Antibody variants against a LexA repressor DNA-binding domain-containing protein

The bacterial target, a LexA repressor DNA-binding domain-containing protein: MKAYKDQRYTRKQGQYLAFIYYYMKINKMAPSESDMAKYFEVASSTVHGMVRELKAKKLIKSEAGKARSIQLMISRDELPDLE

The starting antibody Fv: VH: EVQLVESGGGLVQPGGSLRLSCAASGFTLSSKSLNWVRQAPGKGLEWVGEIRAKKFGGTTHYAESVKGRFTISRDDSKNSLYLQMNSLKTEDTAVYYCARQRRFRFSNVLFPSAFNPWGQGTTVTVSS VL: DIVMTQTPLSLSVTPGQPASISCKSSQSVTKNFDIDDLNWVLQKPGQSPQRLIFEASNRESGVPDRFSGSGSGTDFTLKISRVEAEDVGVYYCMQILSRVTFGQGTKLEIK

Backbone model:
Amino acid sequence: MKAYKDQRYTRKQGQYLAFIYYYMKINKMAPSESDMAKYFEVASSTVHGMVRELKAKKLIKSEAGKARSIQLMISRDELPDLE
Amino acid sequence: EVQLVESGGGLVQPGGSLRLSCAASGFTLSSKSLNWVRQAPGKGLEWVGEIRAKKFGGTTHYAESVKGRFTISRDDSKNSLYLQMNSLKTEDTAVYYCARQRRFRFSNVLFPSAFNPWGQGTTVTVSS
Amino acid sequence: DIVMTQTPLSLSVTPGQPASISCKSSQSVTKNFDIDDLNWVLQKPGQSPQRLIFEASNRESGVPDRFSGSGSGTDFTLKISRVEAEDVGVYYCMQILSRVTFGQGTKLEIK
């Protein structure tokens, strides 16, 4: 039995990806960094750092300077459940 | 590691009382809804009741078969869930599980629920 | 309450062979967002239930890919592509759209 996340993302990174998925599904738009900070109850700088990490891993894309431009680059079946 | 551990089961006579506990670790108990589910010997799973997350008013809800006899509560300082069972009947004999349920509202929209993990269970036997 | 009906209630399977379990709900368990609040839970002998599949088709972390869930609305299926000895136990579908309800369970045994 292989771990689903052993090479792609950490547990915390997976939670951000799962949140982005649900947010888009429900609201029909990408979350802002403020939305993520509010949900995870963390500082904006923490969210900004996480977004950079996810982009570096090619798990998300976004357009510089454009709010709510995050796109998931992995499929639902590769995501964990939201905790 | 997220864990739920039930305790307090035992042998009790009909009409008696028993209090079950469910100790939570790896998450803040009041941030989640918590459920009791029971399983009579050789039978399937039956929902007993829940206490909702504090953000959802902390309300309790019960199956009709236990309403008025069972009370669910929590103690945030001990990160623990309780089931007070009064006026016990032989048909209350079962393994009792606690289970976590994520109920989450964001922007006034209720997100899909999650129902995990389950505890290991504690056995209640109601017998003369 | 939403009634969950499983078939079959019992399966006896030769190791390496597939198994399929049906779960039907008395009303749709789909949320407004096209997400099914349908779980599959496995209770191995002597153990507590453990979540296997959530939202009808998503495997819990650590669950082998020989398990797959499918279906939507009122009609759901759990498949095991190649049954192994460790898969014995009772499989329950459950809905969490409203007050939680469970199917009757399907007991899987090795031939």

The site includes a helical patch around Phe19, Tyr22, Tyr23, Lys25 and Ile26, helical Arg76 and Asp77, and a terminal loop bearing Asp81, Leu82 and Glu83. Antibody residues are labelled VH or VL, and all others are the target's. Numbering is sequential along each chain. All structures and effects on binding here are computed, not measured in a laboratory. Each variant is built on and compared with the baseline, the best design so far.

VH Phe106 contacts Phe19, Tyr23, Asp35, Lys38 and Tyr39. VL Ile35 meets Tyr22 and Lys25, VL Phe54 meets Asp81, and VL Asn58 grazes Arg76 and Asp77. What do tyrosine, tyrosine, histidine and tryptophan in their respective places do to the strength of the complex?

Prediction: They weaken it. The model cannot place this variant reliably, so contacts offer no explanation.

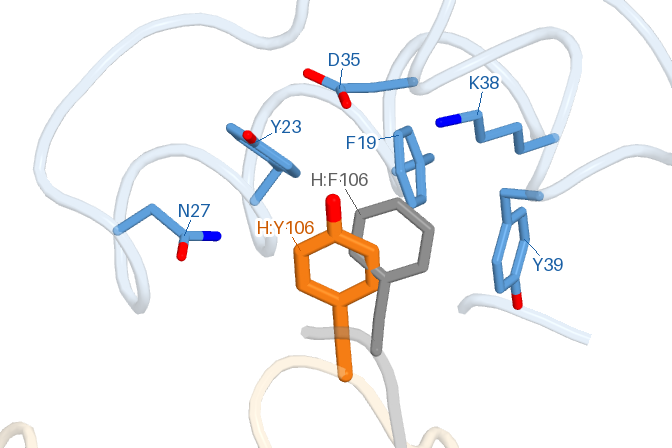
Tyrosine (orange) in place of VH Phe106 (gray), with target residues including Phe19, Tyr23 and Tyr39 in blue. Only one of the repeated predictions is pictured each time, with dashes for its possible hydrogen bonds; only those that persist from model to model count as bonds in the text.

Isoleucine in place of VH Phe106 alone, removing the ring from that same patch, would impair recognition. True?

Prediction: Not true; recognition improves, and this becomes the baseline. Isoleucine keeps Phe19, Tyr23 and Tyr39 and trades Asp35 and Lys38 for Tyr22 and Ile26. A compact, branched side chain probably fits this hydrophobic surface better.

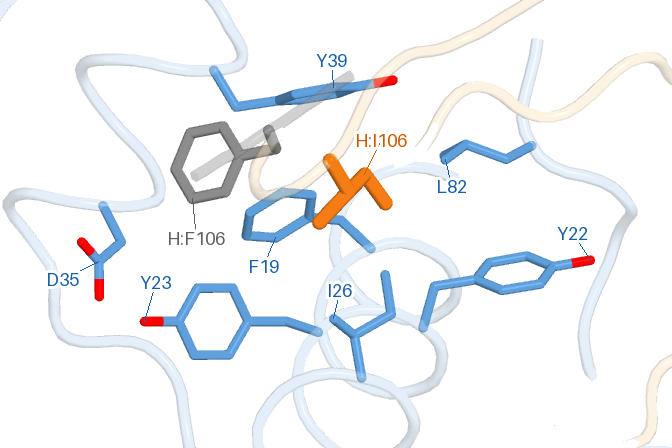
Isoleucine in place of VH Phe106, with Phe19, Tyr22, Tyr23 and Ile26.

VL Asn58 now rests against Arg76. Does tyrosine in its place compromise binding?

Prediction: No, binding is about the same, and the baseline stays. The ring adds contact with Asp77, perhaps offset by VL Phe54 leaving Asp81 and VL Glu55 fitting less closely against Tyr22.

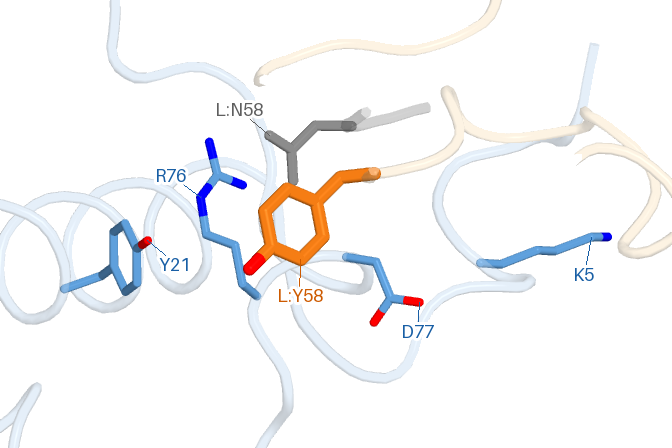
Tyrosine in place of VL Asn58, with Arg76 and Asp77.

In CDR-H3, VH Arg102 forms a salt bridge with Asp81 and touches Glu83, while VH Arg105 skims Tyr39. Does serine in place of the first, with isoleucine in place of the second, weaken or strengthen the association?

Prediction: The pair strengthens it greatly, and both mutations are kept. Serine only brushes Leu82 and isoleucine only brushes Tyr39, but VH Ala114 now reaches Asp81. Shedding bulk may let the loop settle better, though neither mutation can be credited alone.

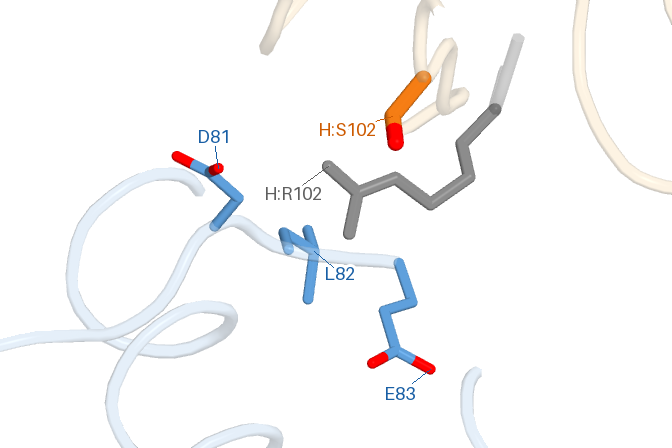
Serine in place of VH Arg102, with Asp81, Leu82 and Glu83.

VH Ser31 has no lasting target contact, and VH Ser113 lightly touches Tyr22, Asp81 and Leu82. What would you expect lysine and threonine in their respective places to do to binding?

Prediction: Probably nothing, so the baseline stands. Lysine finds no partner, and threonine gains contact with Asp81 as VH Ala114 loses it, apparently an even trade.

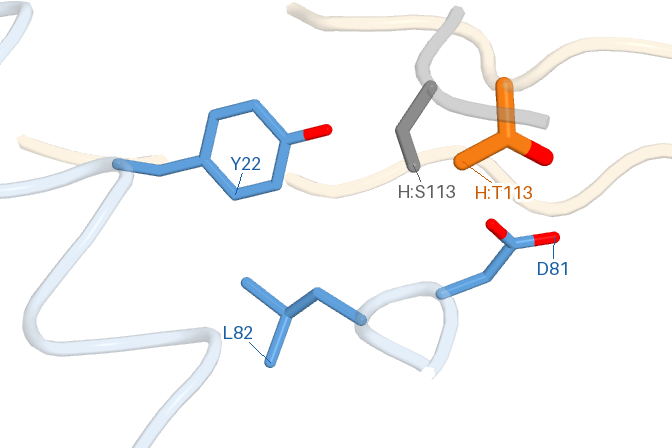
Threonine in place of VH Ser113, with Tyr22, Asp81 and Leu82.

What does arginine in place of VL Asn58, which lies against Arg76 and Asp77, do to the strength of the complex?

Prediction: It weakens it and is dropped. Arginine hydrogen-bonds to Tyr22 and the Leu79 backbone but sits close to Arg76, where repulsion between positive charges may outweigh those bonds.

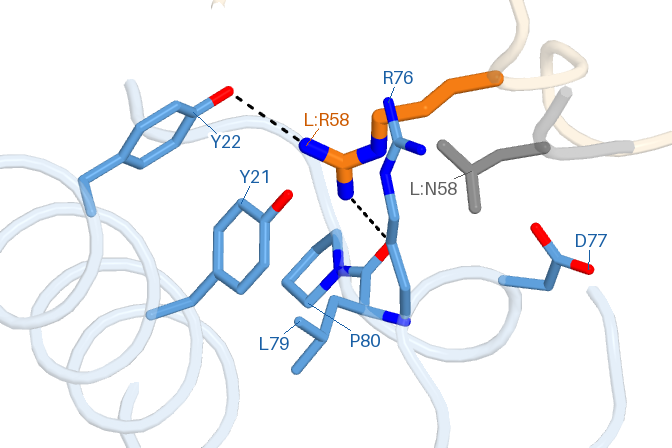
Arginine in place of VL Asn58, with Tyr22, Arg76 and Leu79.

Lysine in place of VH Ser31 and threonine in place of VH Ser113 return. With them come tyrosine in place of VH Lys32, which grazes Glu83, and histidine in place of VL Phe33, which contacts Lys25 and Ile26. This would impair recognition. True?

Prediction: Not true; recognition improves, and all four join the baseline. VH Tyr32 lies against Glu83 and hydrogen-bonds to it, VL His33 keeps Ile26, VH Thr113 meets Asp81, and VH Lys31 nears the like-charged Arg11. VH Ser102 gains a hydrogen bond to the Leu82 backbone, and VL Asp34 a salt bridge with Lys28. The returning pair is neutral by itself, so the tyrosine or histidine probably drives the gain.

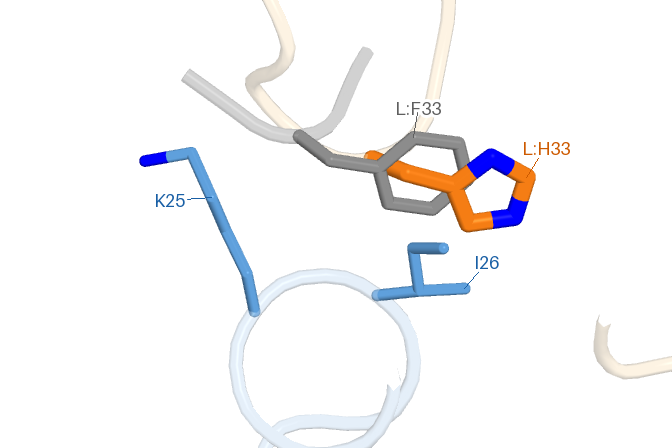
Histidine in place of VL Phe33, with Lys25 and Ile26.

VH Phe111 touches Ile26, and VL Ile35 touches Tyr22, Lys25 and Ile26. Do tyrosine and leucine in their respective places compromise binding?

Prediction: No, binding is intact but no better, and neither is kept. Both retain the same partners, as their similar size and chemistry would suggest.

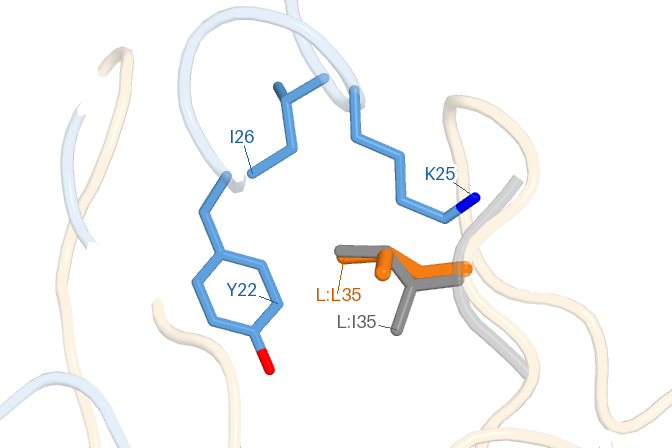
Leucine in place of VL Ile35, with Tyr22, Lys25 and Ile26.

VH Lys55 skims Glu83, VH Arg103 skims Leu82 and Glu83, VH Phe111 contacts Ile26, and VL Glu55 hydrogen-bonds to Tyr22. Do arginine, serine, leucine and alanine in their respective places weaken or strengthen the association?

Prediction: They weaken it greatly and are discarded. No dependable bound structure emerges. Alanine cannot make the hydrogen bond to Tyr22, a plausible cause, although the other mutations may contribute.

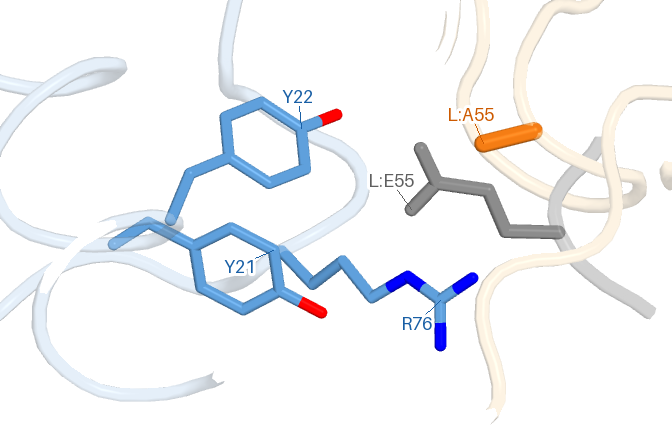
Alanine in place of VL Glu55, with Tyr21, Tyr22 and Arg76.

What would you expect from valine in place of VH Lys55, at the fringe of Glu83, plus methionine in place of VH Phe104, which lies against Tyr22 and Leu82?

Prediction: Probably much weaker binding, so the baseline holds. Valine makes no lasting contact, and methionine keeps Leu82 but loses Tyr22. The hydrogen bonds from VH Tyr32 and VH Ser102 also vanish, suggesting that the ring helps hold the target's terminal loop in position.

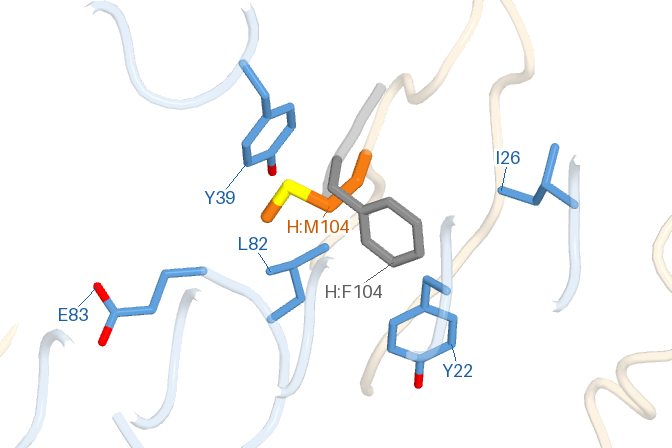
Methionine in place of VH Phe104, with Tyr22, Leu82 and Glu83.

VH Val109 now has no steady partner, VH Phe111 and VL His33 touch Ile26, and VL Asn58 touches Arg76. What do isoleucine, isoleucine, phenylalanine and tyrosine in their respective places do to the strength of the complex?

Prediction: Nothing notable, and none is kept. The first three meet Ile26, VH Ile109 only faintly, and tyrosine adds Asp77. The surface around Ile26 seems to accept varied hydrophobic shapes.

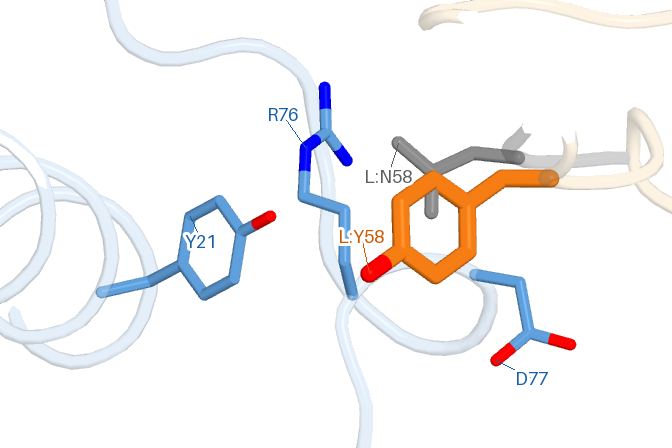
Tyrosine in place of VL Asn58, with Tyr21, Arg76 and Asp77.

VH Lys31 is near Arg11, and VH Ile106 covers Phe19, Tyr22, Tyr23 and Ile26. VL Asp34 bonds to Lys28 and Lys25, and VL Asn58 touches Arg76. Arginine, leucine, proline and leucine in their respective places would impair recognition. True?

Prediction: Not true; recognition stays steady, and so does the baseline. VH Leu106 covers the same patch, VL Pro34 touches Lys25 without the former bonds, and VL Leu58 makes only glancing contacts. New salt bridges, from VH Arg31 to Glu83 and VL Glu55 to Lys25, may compensate.

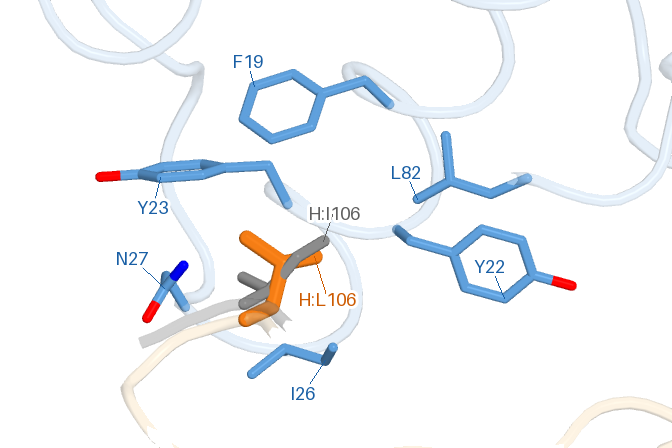
Leucine in place of VH Ile106, with Phe19, Tyr22, Tyr23 and Ile26.

VL His33 contacts Ile26, VL Phe54 and VL Asn58 contact Arg76, and VL Glu60 has no regular target partner. Do phenylalanine, tyrosine, tyrosine and alanine in their respective places compromise binding?

Prediction: Yes, severely, and they are dropped. VL Tyr54 hydrogen-bonds to Arg76, but VL Asp34 loses its salt bridge with Lys28. Because VL Phe33 and VL Tyr58 are tolerated earlier, suspicion falls on VL Tyr54, VL Ala60 or the combination.

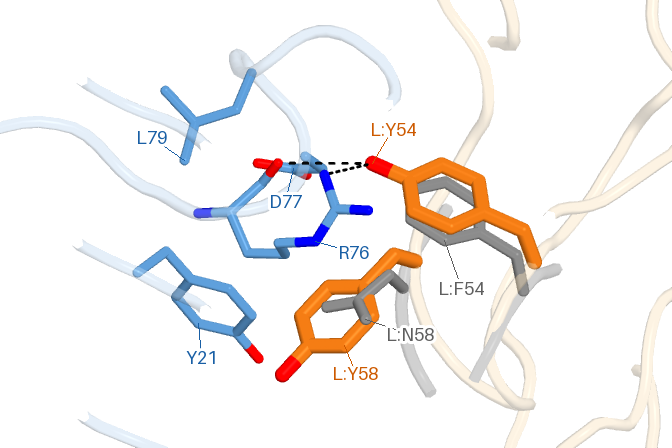
Tyrosines in place of VL Asn58 and VL Phe54, with Arg76 and Asp77.

VH Phe104 contacts Tyr22 and Leu82, and VL Glu55 hydrogen-bonds to Tyr22. Do tyrosine and threonine in their respective places weaken or strengthen the association?

Prediction: They weaken it greatly, and neither is kept. The modelled arrangement is too uncertain to read. The added hydroxyl may suit a hydrophobic spot poorly, or threonine may be too short to reach Tyr22.

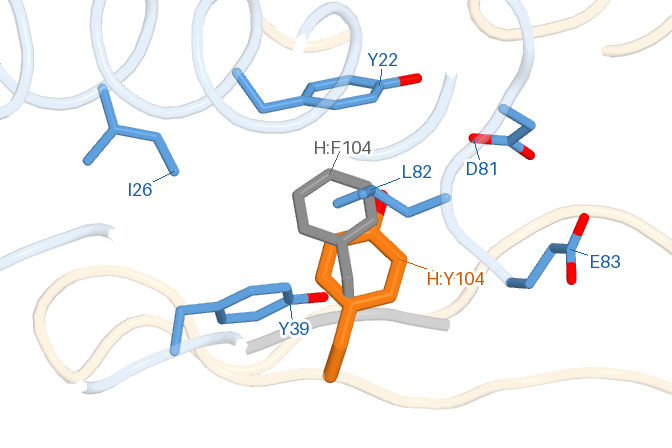
Tyrosine in place of VH Phe104, with Tyr22 and Leu82.

What would you expect from tryptophan alone in place of VH Phe104, against Tyr22 and Leu82?

Prediction: Probably weaker binding, so phenylalanine stays. Tryptophan keeps both partners and adds Ile26, but VH Tyr32 loses its hydrogen bond to Glu83 and VL Ile35 loses Ile26. The larger ring may disturb the surrounding fit.

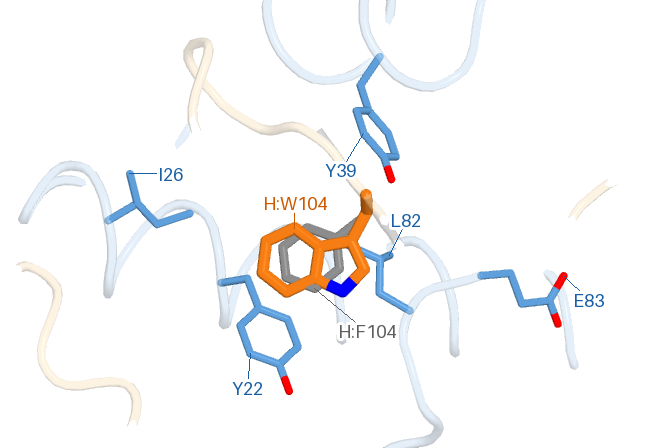
Tryptophan in place of VH Phe104, with Tyr22, Ile26 and Leu82.

VH Ile105 brushes Tyr39, VL His33 touches Ile26, and VL Phe54 and VL Asn58 touch Arg76. What do arginine, phenylalanine, tyrosine and tyrosine in their respective places do to the strength of the complex?

Prediction: They weaken it and are not kept. The first two retain their partners, VL Tyr54 hydrogen-bonds to Arg76, and VL Tyr58 to Tyr21. These contacts do not explain the decline, though every variant replacing the framework residue VL Phe54 fares worse.

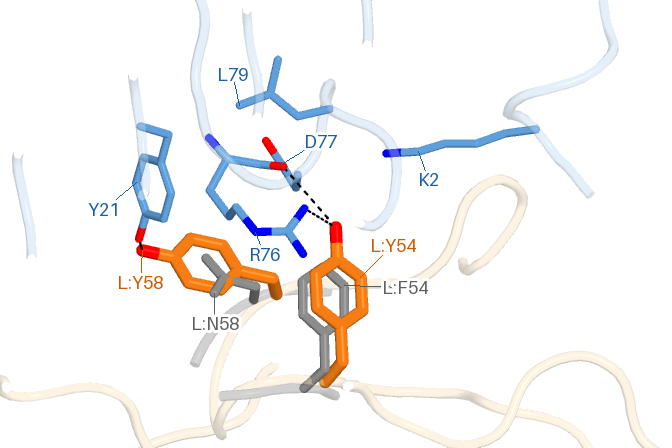
Tyrosines in place of VL Asn58 and VL Phe54, with Tyr21, Arg76 and Asp77.

The best design overall, predicted to bind far better than the start, carries VH Lys31, VH Tyr32, VH Ser102, VH Ile105, VH Ile106, VH Thr113 and VL His33.

Its sequence: VH: EVQLVESGGGLVQPGGSLRLSCAASGFTLSKYSLNWVRQAPGKGLEWVGEIRAKKFGGTTHYAESVKGRFTISRDDSKNSLYLQMNSLKTEDTAVYYCARQSRFIISNVLFPTAFNPWGQGTTVTVSS VL: DIVMTQTPLSLSVTPGQPASISCKSSQSVTKNHDIDDLNWVLQKPGQSPQRLIFEASNRESGVPDRFSGSGSGTDFTLKISRVEAEDVGVYYCMQILSRVTFGQGTKLEIK

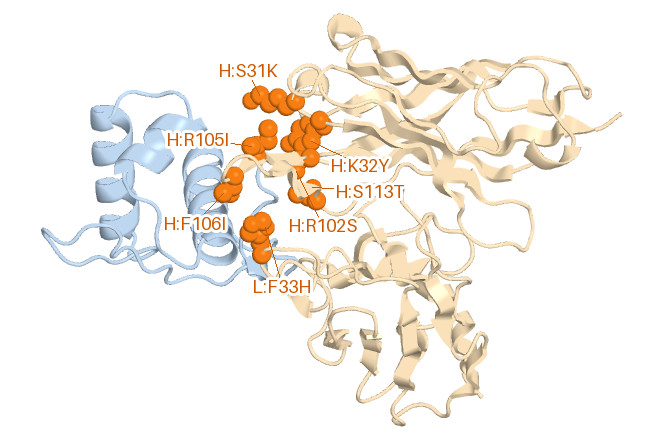
The final complex, with the target pale blue, the binder pale orange and side chains that differ from the start as orange spheres.

The predictions favor a hydrophobic centre with polar anchors around it. At the centre, isoleucine or leucine at VH 106 covers Phe19, Tyr22, Tyr23 and Ile26, while phenylalanine at VH 104 spans Tyr22 and Leu82. VH 111 and VL 35 accept related hydrophobic side chains near Ile26. Judging from combined mutations, the terminal loop prefers a small serine at VH 102 and a hydrogen-bonding tyrosine at VH 32, and it pays to keep VL Glu55 for Tyr22 and VL Phe54 beside Arg76. VL Arg51 supplies a salt bridge to Asp81.

The predictions disfavor arginine at VL 58, near Arg76, and tryptophan at VH 104. Variants with methionine or tyrosine at VH 104, or a shorter side chain at VL 55, also fare poorly, though other mutations accompany them. Extra contacts alone do not reliably improve predicted binding; preserving the surrounding fit appears to matter more.